# Shaping a minibinder against a bacterial DUF3143 protein

The target, a bacterial DUF3143 domain-containing protein: MTLPSSDTPLYNHALPAIEQWLEDQGCEQDRTELHCWRVERPSWNAELVLDVDHVSVRYINAEGGVQDVQRSFKYSLSRRDIEEAIFSGP

The starting binder, 64 residues long: SLPSAKEFLAFFLGLRLEFAKILKKMMDNGIVKDGSKEFEELVSNFKSSVYSIQDAYDKAIAAQ

The target site combines helical residues L15, P16, I18 and E19 with loops carrying Y11, R31 to H35, V52 and Y75. The binder meets it with two helices. All structures and binding effects here are model predictions, and experiments might show something different.

Each variant edits the working design, the best binder so far, and only improvements carry forward.

## Around target Y11 and A14

Does Q to G at position 54 gain or lose predicted affinity? It loses affinity. Binder Q54, on the second helix, rests against target A14, while the glycine variant cannot be placed reliably. Glycine removes the side chain and tends to loosen helices, and either effect could contribute.

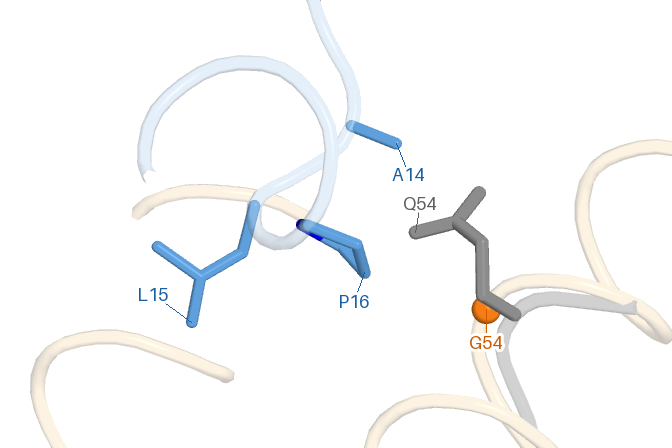
Q to G at position 54, with the old residue gray, the new one orange, and target A14, L15 and P16 blue. Dashes in these pictures mark polar contacts in a single prediction; the text goes by what most predictions agree on, which may be fewer bonds.

What does K to L at position 6 do to computed affinity? Nothing meaningful, so lysine stays. Both side chains lie against target Y11 from the first helix, suggesting that the charge is dispensable. Added contacts, binder L9 with target Y75 and binder F46 with target L34, bring no clear benefit.

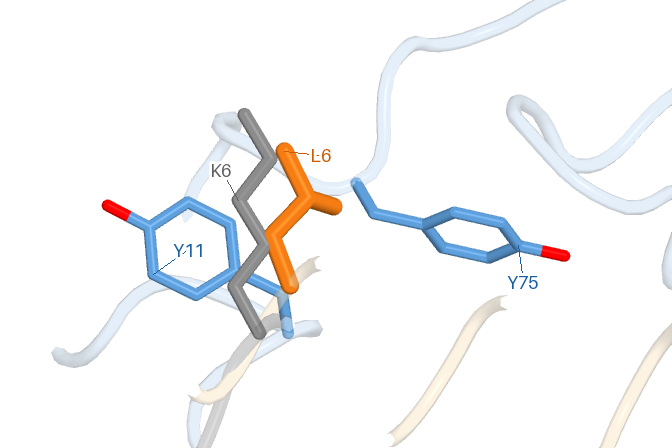
K to L at position 6, with target Y11 and Y75.

Is the variant with L to V at position 9 predicted to bind more strongly? No, more weakly. Binder L9 nestles among target Y11, L15 and I18, and with valine no dependable complex emerges. The shorter side chain probably cannot fill this hydrophobic patch.

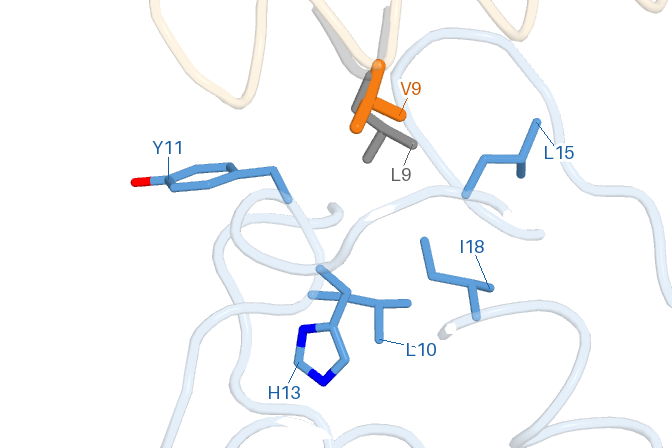
L to V at position 9, overlaid on the earlier pose, with target Y11, L15 and I18.

## Along the target loop from R31 to H35

Do A to L at position 20 and M to H at position 27 leave predicted binding better or worse? Worse. On the first helix, binder A20 grazes target T32 through H35, and binder M27 meets target T32. The variant's placement is uncertain. Crowding by leucine or poorer packing by histidine could be responsible, but neither edit is isolated.

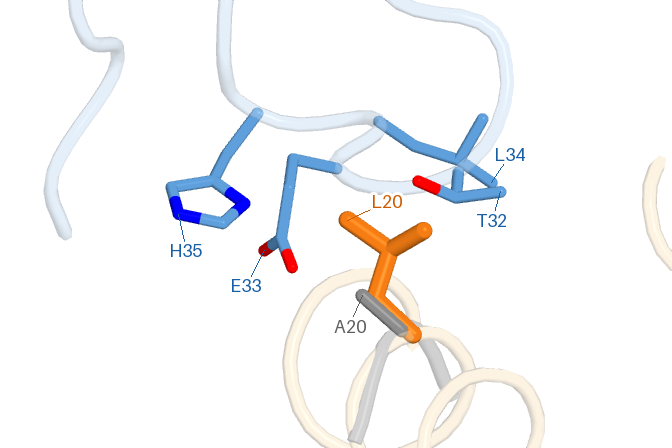
A to L at position 20, overlaid on the earlier pose, with target T32 through H35.

Would R to V at position 16 make modelled binding worse or better? Far better, and this becomes the working design. Binder R16 touches target L15 and L34 and forms a salt bridge with E19. Valine instead sits against target L34 and H35, while binder V43, F46 and K47 also close onto that leucine. Burying arginine's charge among hydrophobic groups may cost more than its salt bridge repays.

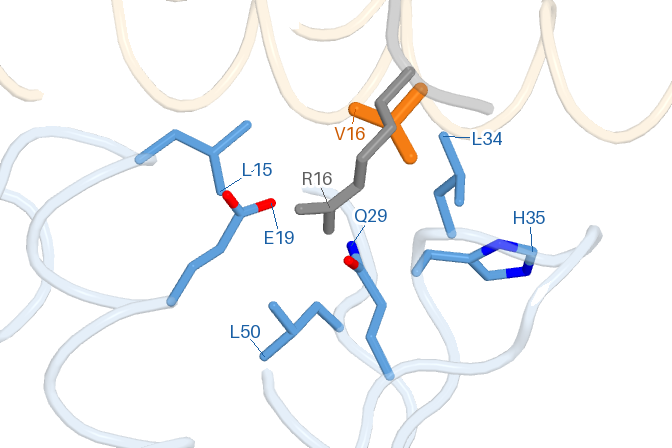
R to V at position 16, with target L15, E19, L34 and H35.

Is the variant with L to H at position 23 and K to H at position 47 expected to outperform the working design? No, it falls far short. Binder L23 contacts target T32, while binder K47 lies against target L34 and hydrogen-bonds to Q29. The variant finds no convincing fit. Histidine lacks leucine's hydrophobicity and lysine's reach, though either edit could dominate the loss.

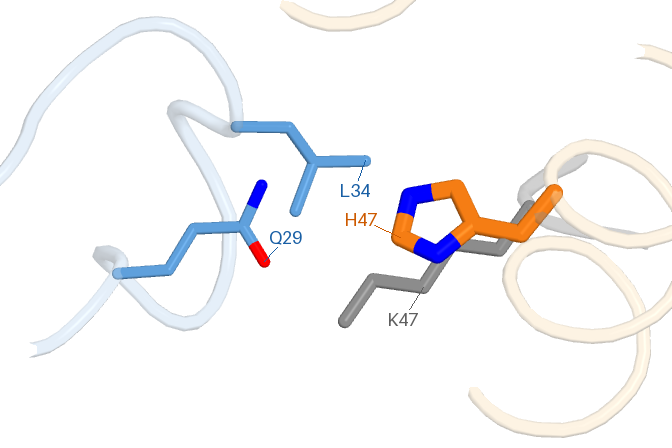
K to H at position 47, overlaid on the earlier pose, with target Q29 and L34.

Does G to L at position 35 gain or lose predicted affinity? It loses a great deal. Binder G35, in the loop between the helices, only brushes target R31, so contacts explain little. The variant has no reliable placement, perhaps because the turn needs a backbone shape that glycine adopts easily.

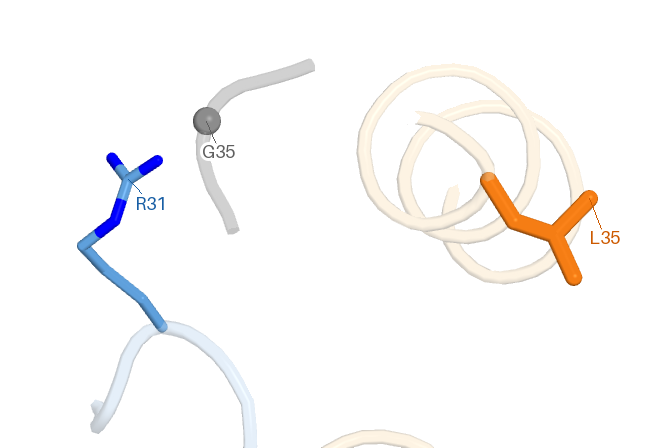
G to L at position 35, overlaid on the earlier pose, with target R31.

## Between target V52, H35 and the helical patch

What does A to V at position 10 do to computed affinity? It lowers it. Both residues only skim target V52, but binder L13 loses contact with target L50 and D51. Valine branches close to the backbone, which may disturb how the first helix sits.

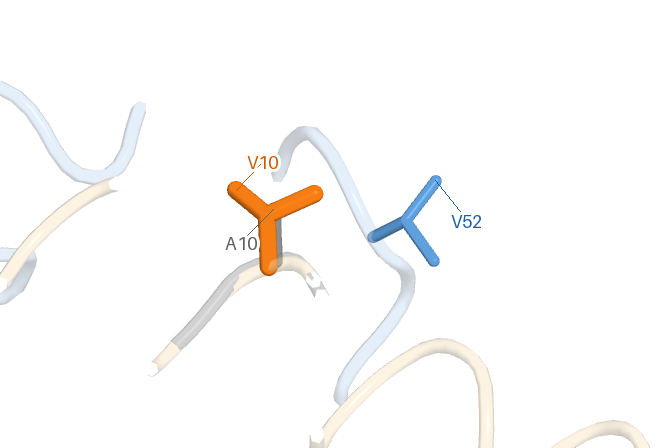
A to V at position 10, with target V52.

Is the variant with A to E at position 20 predicted to bind more strongly? No, it appears comparable, and alanine stays. Binder A20 now rests on target E33. Glutamate also reaches target L34 and H35, hydrogen-bonding to both backbones and the histidine side chain. However, binder L13 leaves target L50 and D51, and binder L23 leaves target T32. Those losses, plus the cost of shedding water, may cancel the gain.

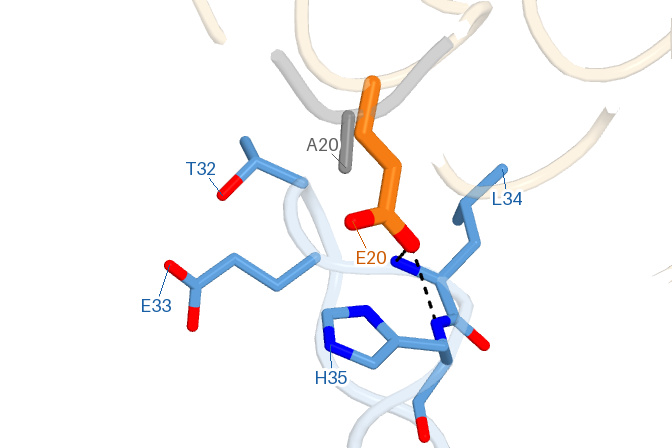
A to E at position 20, with target T32 through H35.

Do A to P at position 5 and V to Y at position 16 leave predicted binding better or worse? Better, and both join the working design. Position 5 hardly meets target Y11 and N12 either way. Tyrosine keeps valine's contacts, adds target L15 and E19, and hydrogen-bonds to the latter, as binder Y51 now does too. Binder M27 leaves target T32. An uncharged ring with a polar tip plausibly suits this mixed surface, although proline's share is unresolved.

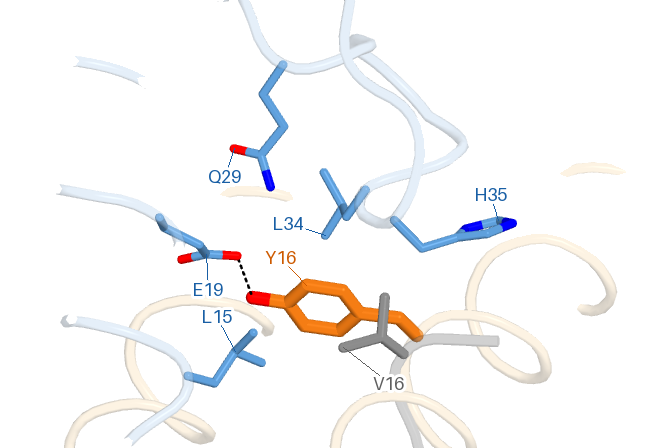
V to Y at position 16, with target L15, E19, L34 and H35.

Would Q to Y at position 54 make modelled binding worse or better? Neither, so glutamine stays. Tyrosine keeps the current contacts with target A14 and P16 and adds L15, but binder F12 loses that same leucine, possibly an even trade.

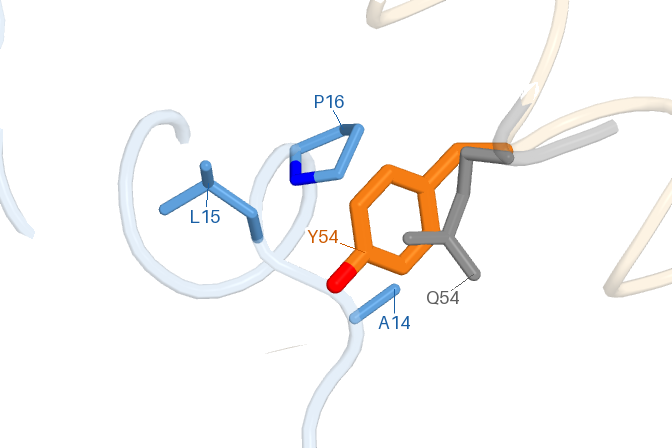
Q to Y at position 54, with target A14, L15 and P16.

Is the variant with Y to L at position 16 and L to M at position 23 expected to outperform the working design? No, it underperforms. Binder L16 keeps target L15, L34 and H35 but loses E19, having no hydroxyl to offer. Binder M23 only grazes target T32, where leucine sat snugly. Either loss could matter.

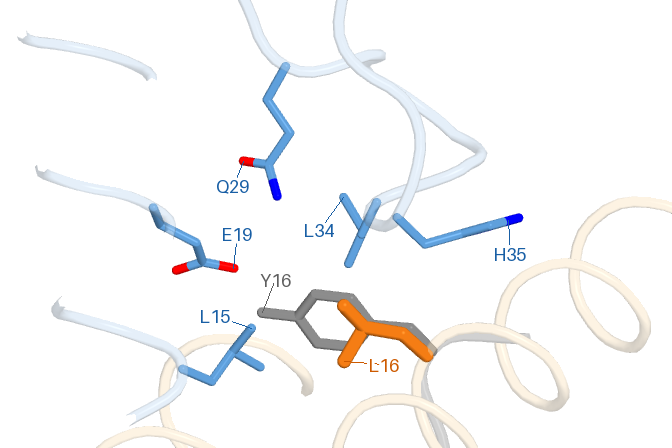
Y to L at position 16, with target L15, E19, L34 and H35.

Does Y to H at position 16 gain or lose predicted affinity? It loses affinity. The smaller ring retains target L15 and L34 but gives up H35 and the hydrogen bond to E19. This single edit supports the idea that tyrosine's reach matters.

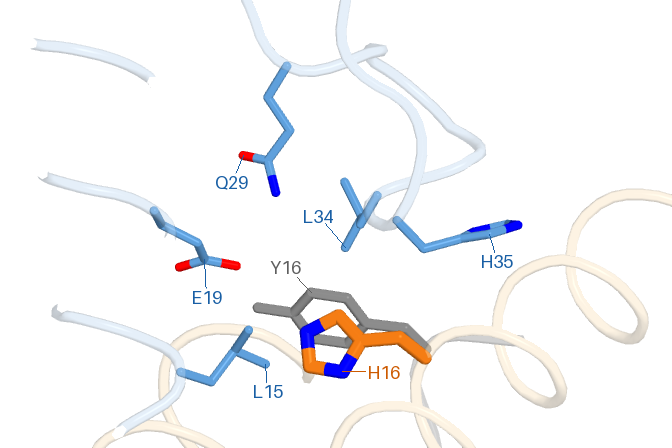
Y to H at position 16, with target L15, E19, L34 and H35.

What does A to R at position 10 do to computed affinity? Affinity holds steady, and alanine stays. Arginine makes fuller contact with target V52 to no evident advantage. Since it fits, size alone is unlikely to explain valine's result here.

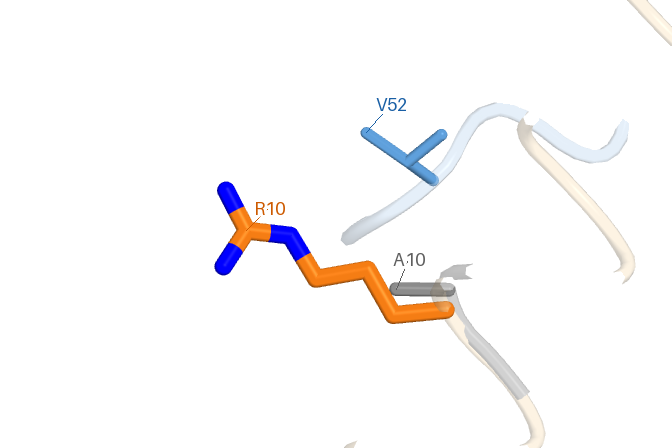
A to R at position 10, with target V52.

## Target L15, L34 and the surrounding rim

Is the variant with K to R at position 6 and F to A at position 19 predicted to bind more strongly? No, it appears comparable, and neither edit is kept. Arginine preserves the contact with target Y11. Alanine gives up phenylalanine's contact with target L34, and binder D34 loses its salt bridge to target R31. Both interactions seem dispensable, unless arginine compensates.

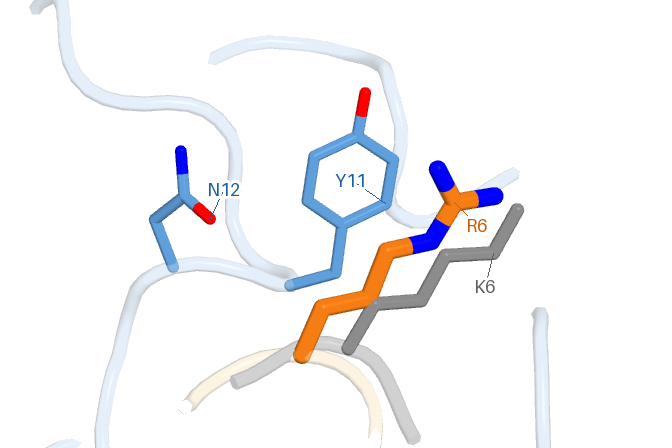
K to R at position 6, with target Y11 and N12.

Does F to Y at position 12 leave predicted binding better or worse? Worse. Either ring meets target L15 from the first helix. Binder L9 gains target Y75, binder M27 regains target T32, and binder Q54 hydrogen-bonds to the backbone of target L15. These contacts do not explain the decline.

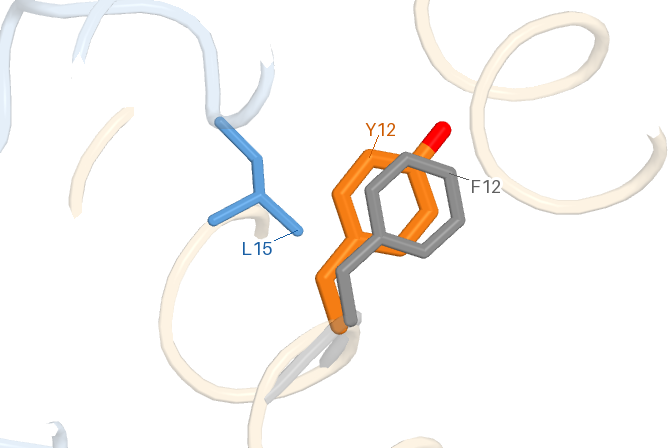
F to Y at position 12, with target L15.

Would F to V at position 39 make modelled binding worse or better? Better, and valine enters the working design. Binder F39 leans on target T32, whereas valine scarcely reaches it and binder V43 takes over. Binder F12, F19 and D34 lose their links to target L15, L34 and R31, respectively. Less bulk may let the second helix settle more comfortably.

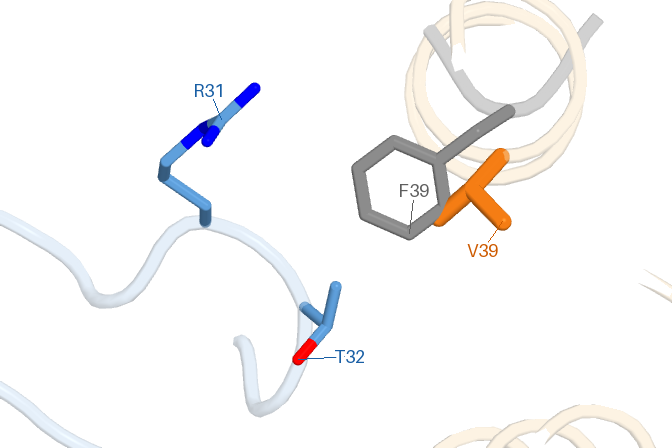
F to V at position 39, with target R31 and T32.

Is the variant with Y to R at position 16 and L to K at position 17 expected to outperform the working design? No, it underperforms by a wide margin. Arginine trades tyrosine's packing against target E19 and H35 for a salt bridge to E19 and a hydrogen bond to the L34 backbone. Lysine keeps target H35 and pairs with D51. Binder F19 regains target L34, but binder L13 loses target L15 and D51, and binder K47 loses its salt bridge to target E19. Burying charge again looks costly, though the two edits cannot be separated.

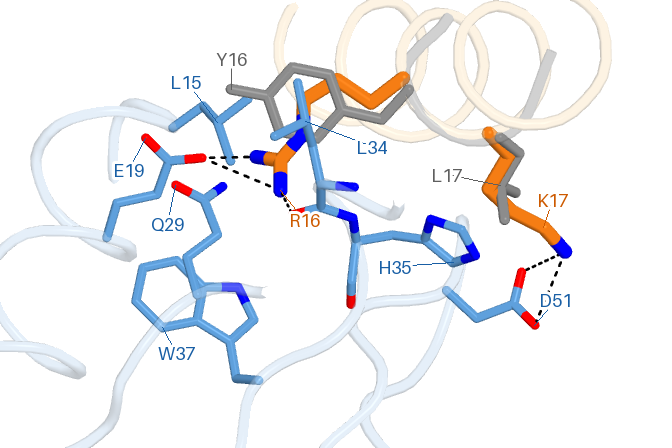
Y to R at position 16 and L to K at position 17, with target E19, L34, H35 and D51.

Does L to E at position 9 gain or lose predicted affinity? It loses affinity. Glutamate still touches target Y11 and I18 but loses L15. As with valine, this patch seems to prefer leucine's combination of reach and hydrophobicity.

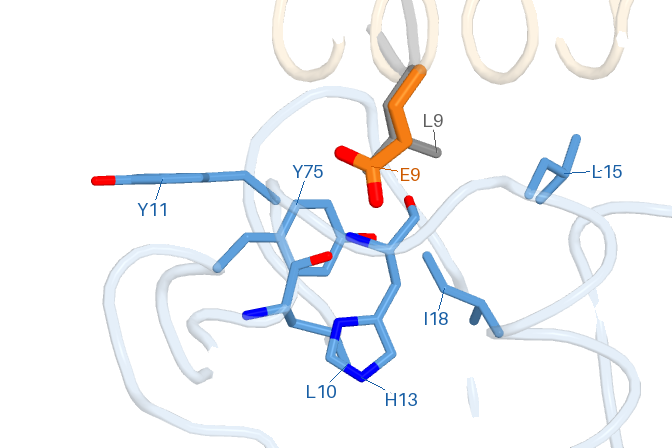
L to E at position 9, with target Y11, L15 and I18.

## The whole interface

The best design carries A to P at position 5, R to Y at position 16 (by way of V) and F to V at position 39. It is predicted to bind far better than the start.

Its sequence: SLPSPKEFLAFFLGLYLEFAKILKKMMDNGIVKDGSKEVEELVSNFKSSVYSIQDAYDKAIAAQ

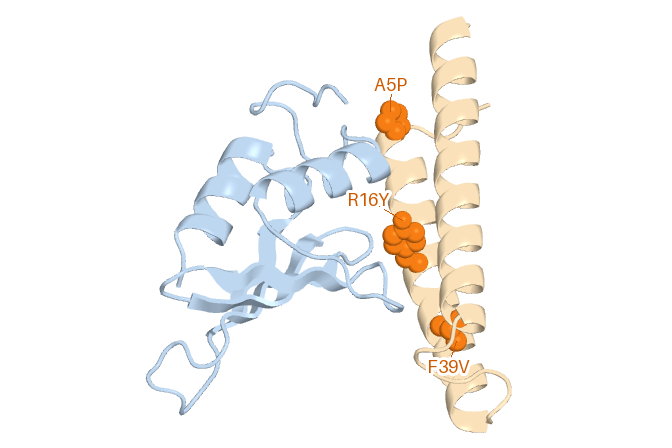
The final complex, with the target pale blue, the binder pale orange and side chains that differ from the start as orange spheres.

The predictions favor a hydrophobic face on the first helix, with binder L9 against target Y11, L15 and I18, and binder L13 reaching target L15, L50, V52 and Y75. At position 16 they favor tyrosine, which spans target L15, L34 and H35 while hydrogen-bonding to E19.

On the second helix, hydrophobic V43 and F46 cover target L34, binder K47 and Y51 make polar contacts with target E19, and binder E40 pairs with target R31, although none is tested alone. Valine is preferred to phenylalanine at position 39, and position 54 accepts glutamine or tyrosine.

The predictions also favor keeping binder G35 and F12, and avoiding a short or charged residue at position 9, valine at 10, arginine at 16 and glycine at 54. Extra hydrogen bonds and salt bridges bring no predicted gain here when hydrophobic packing is given up to make them.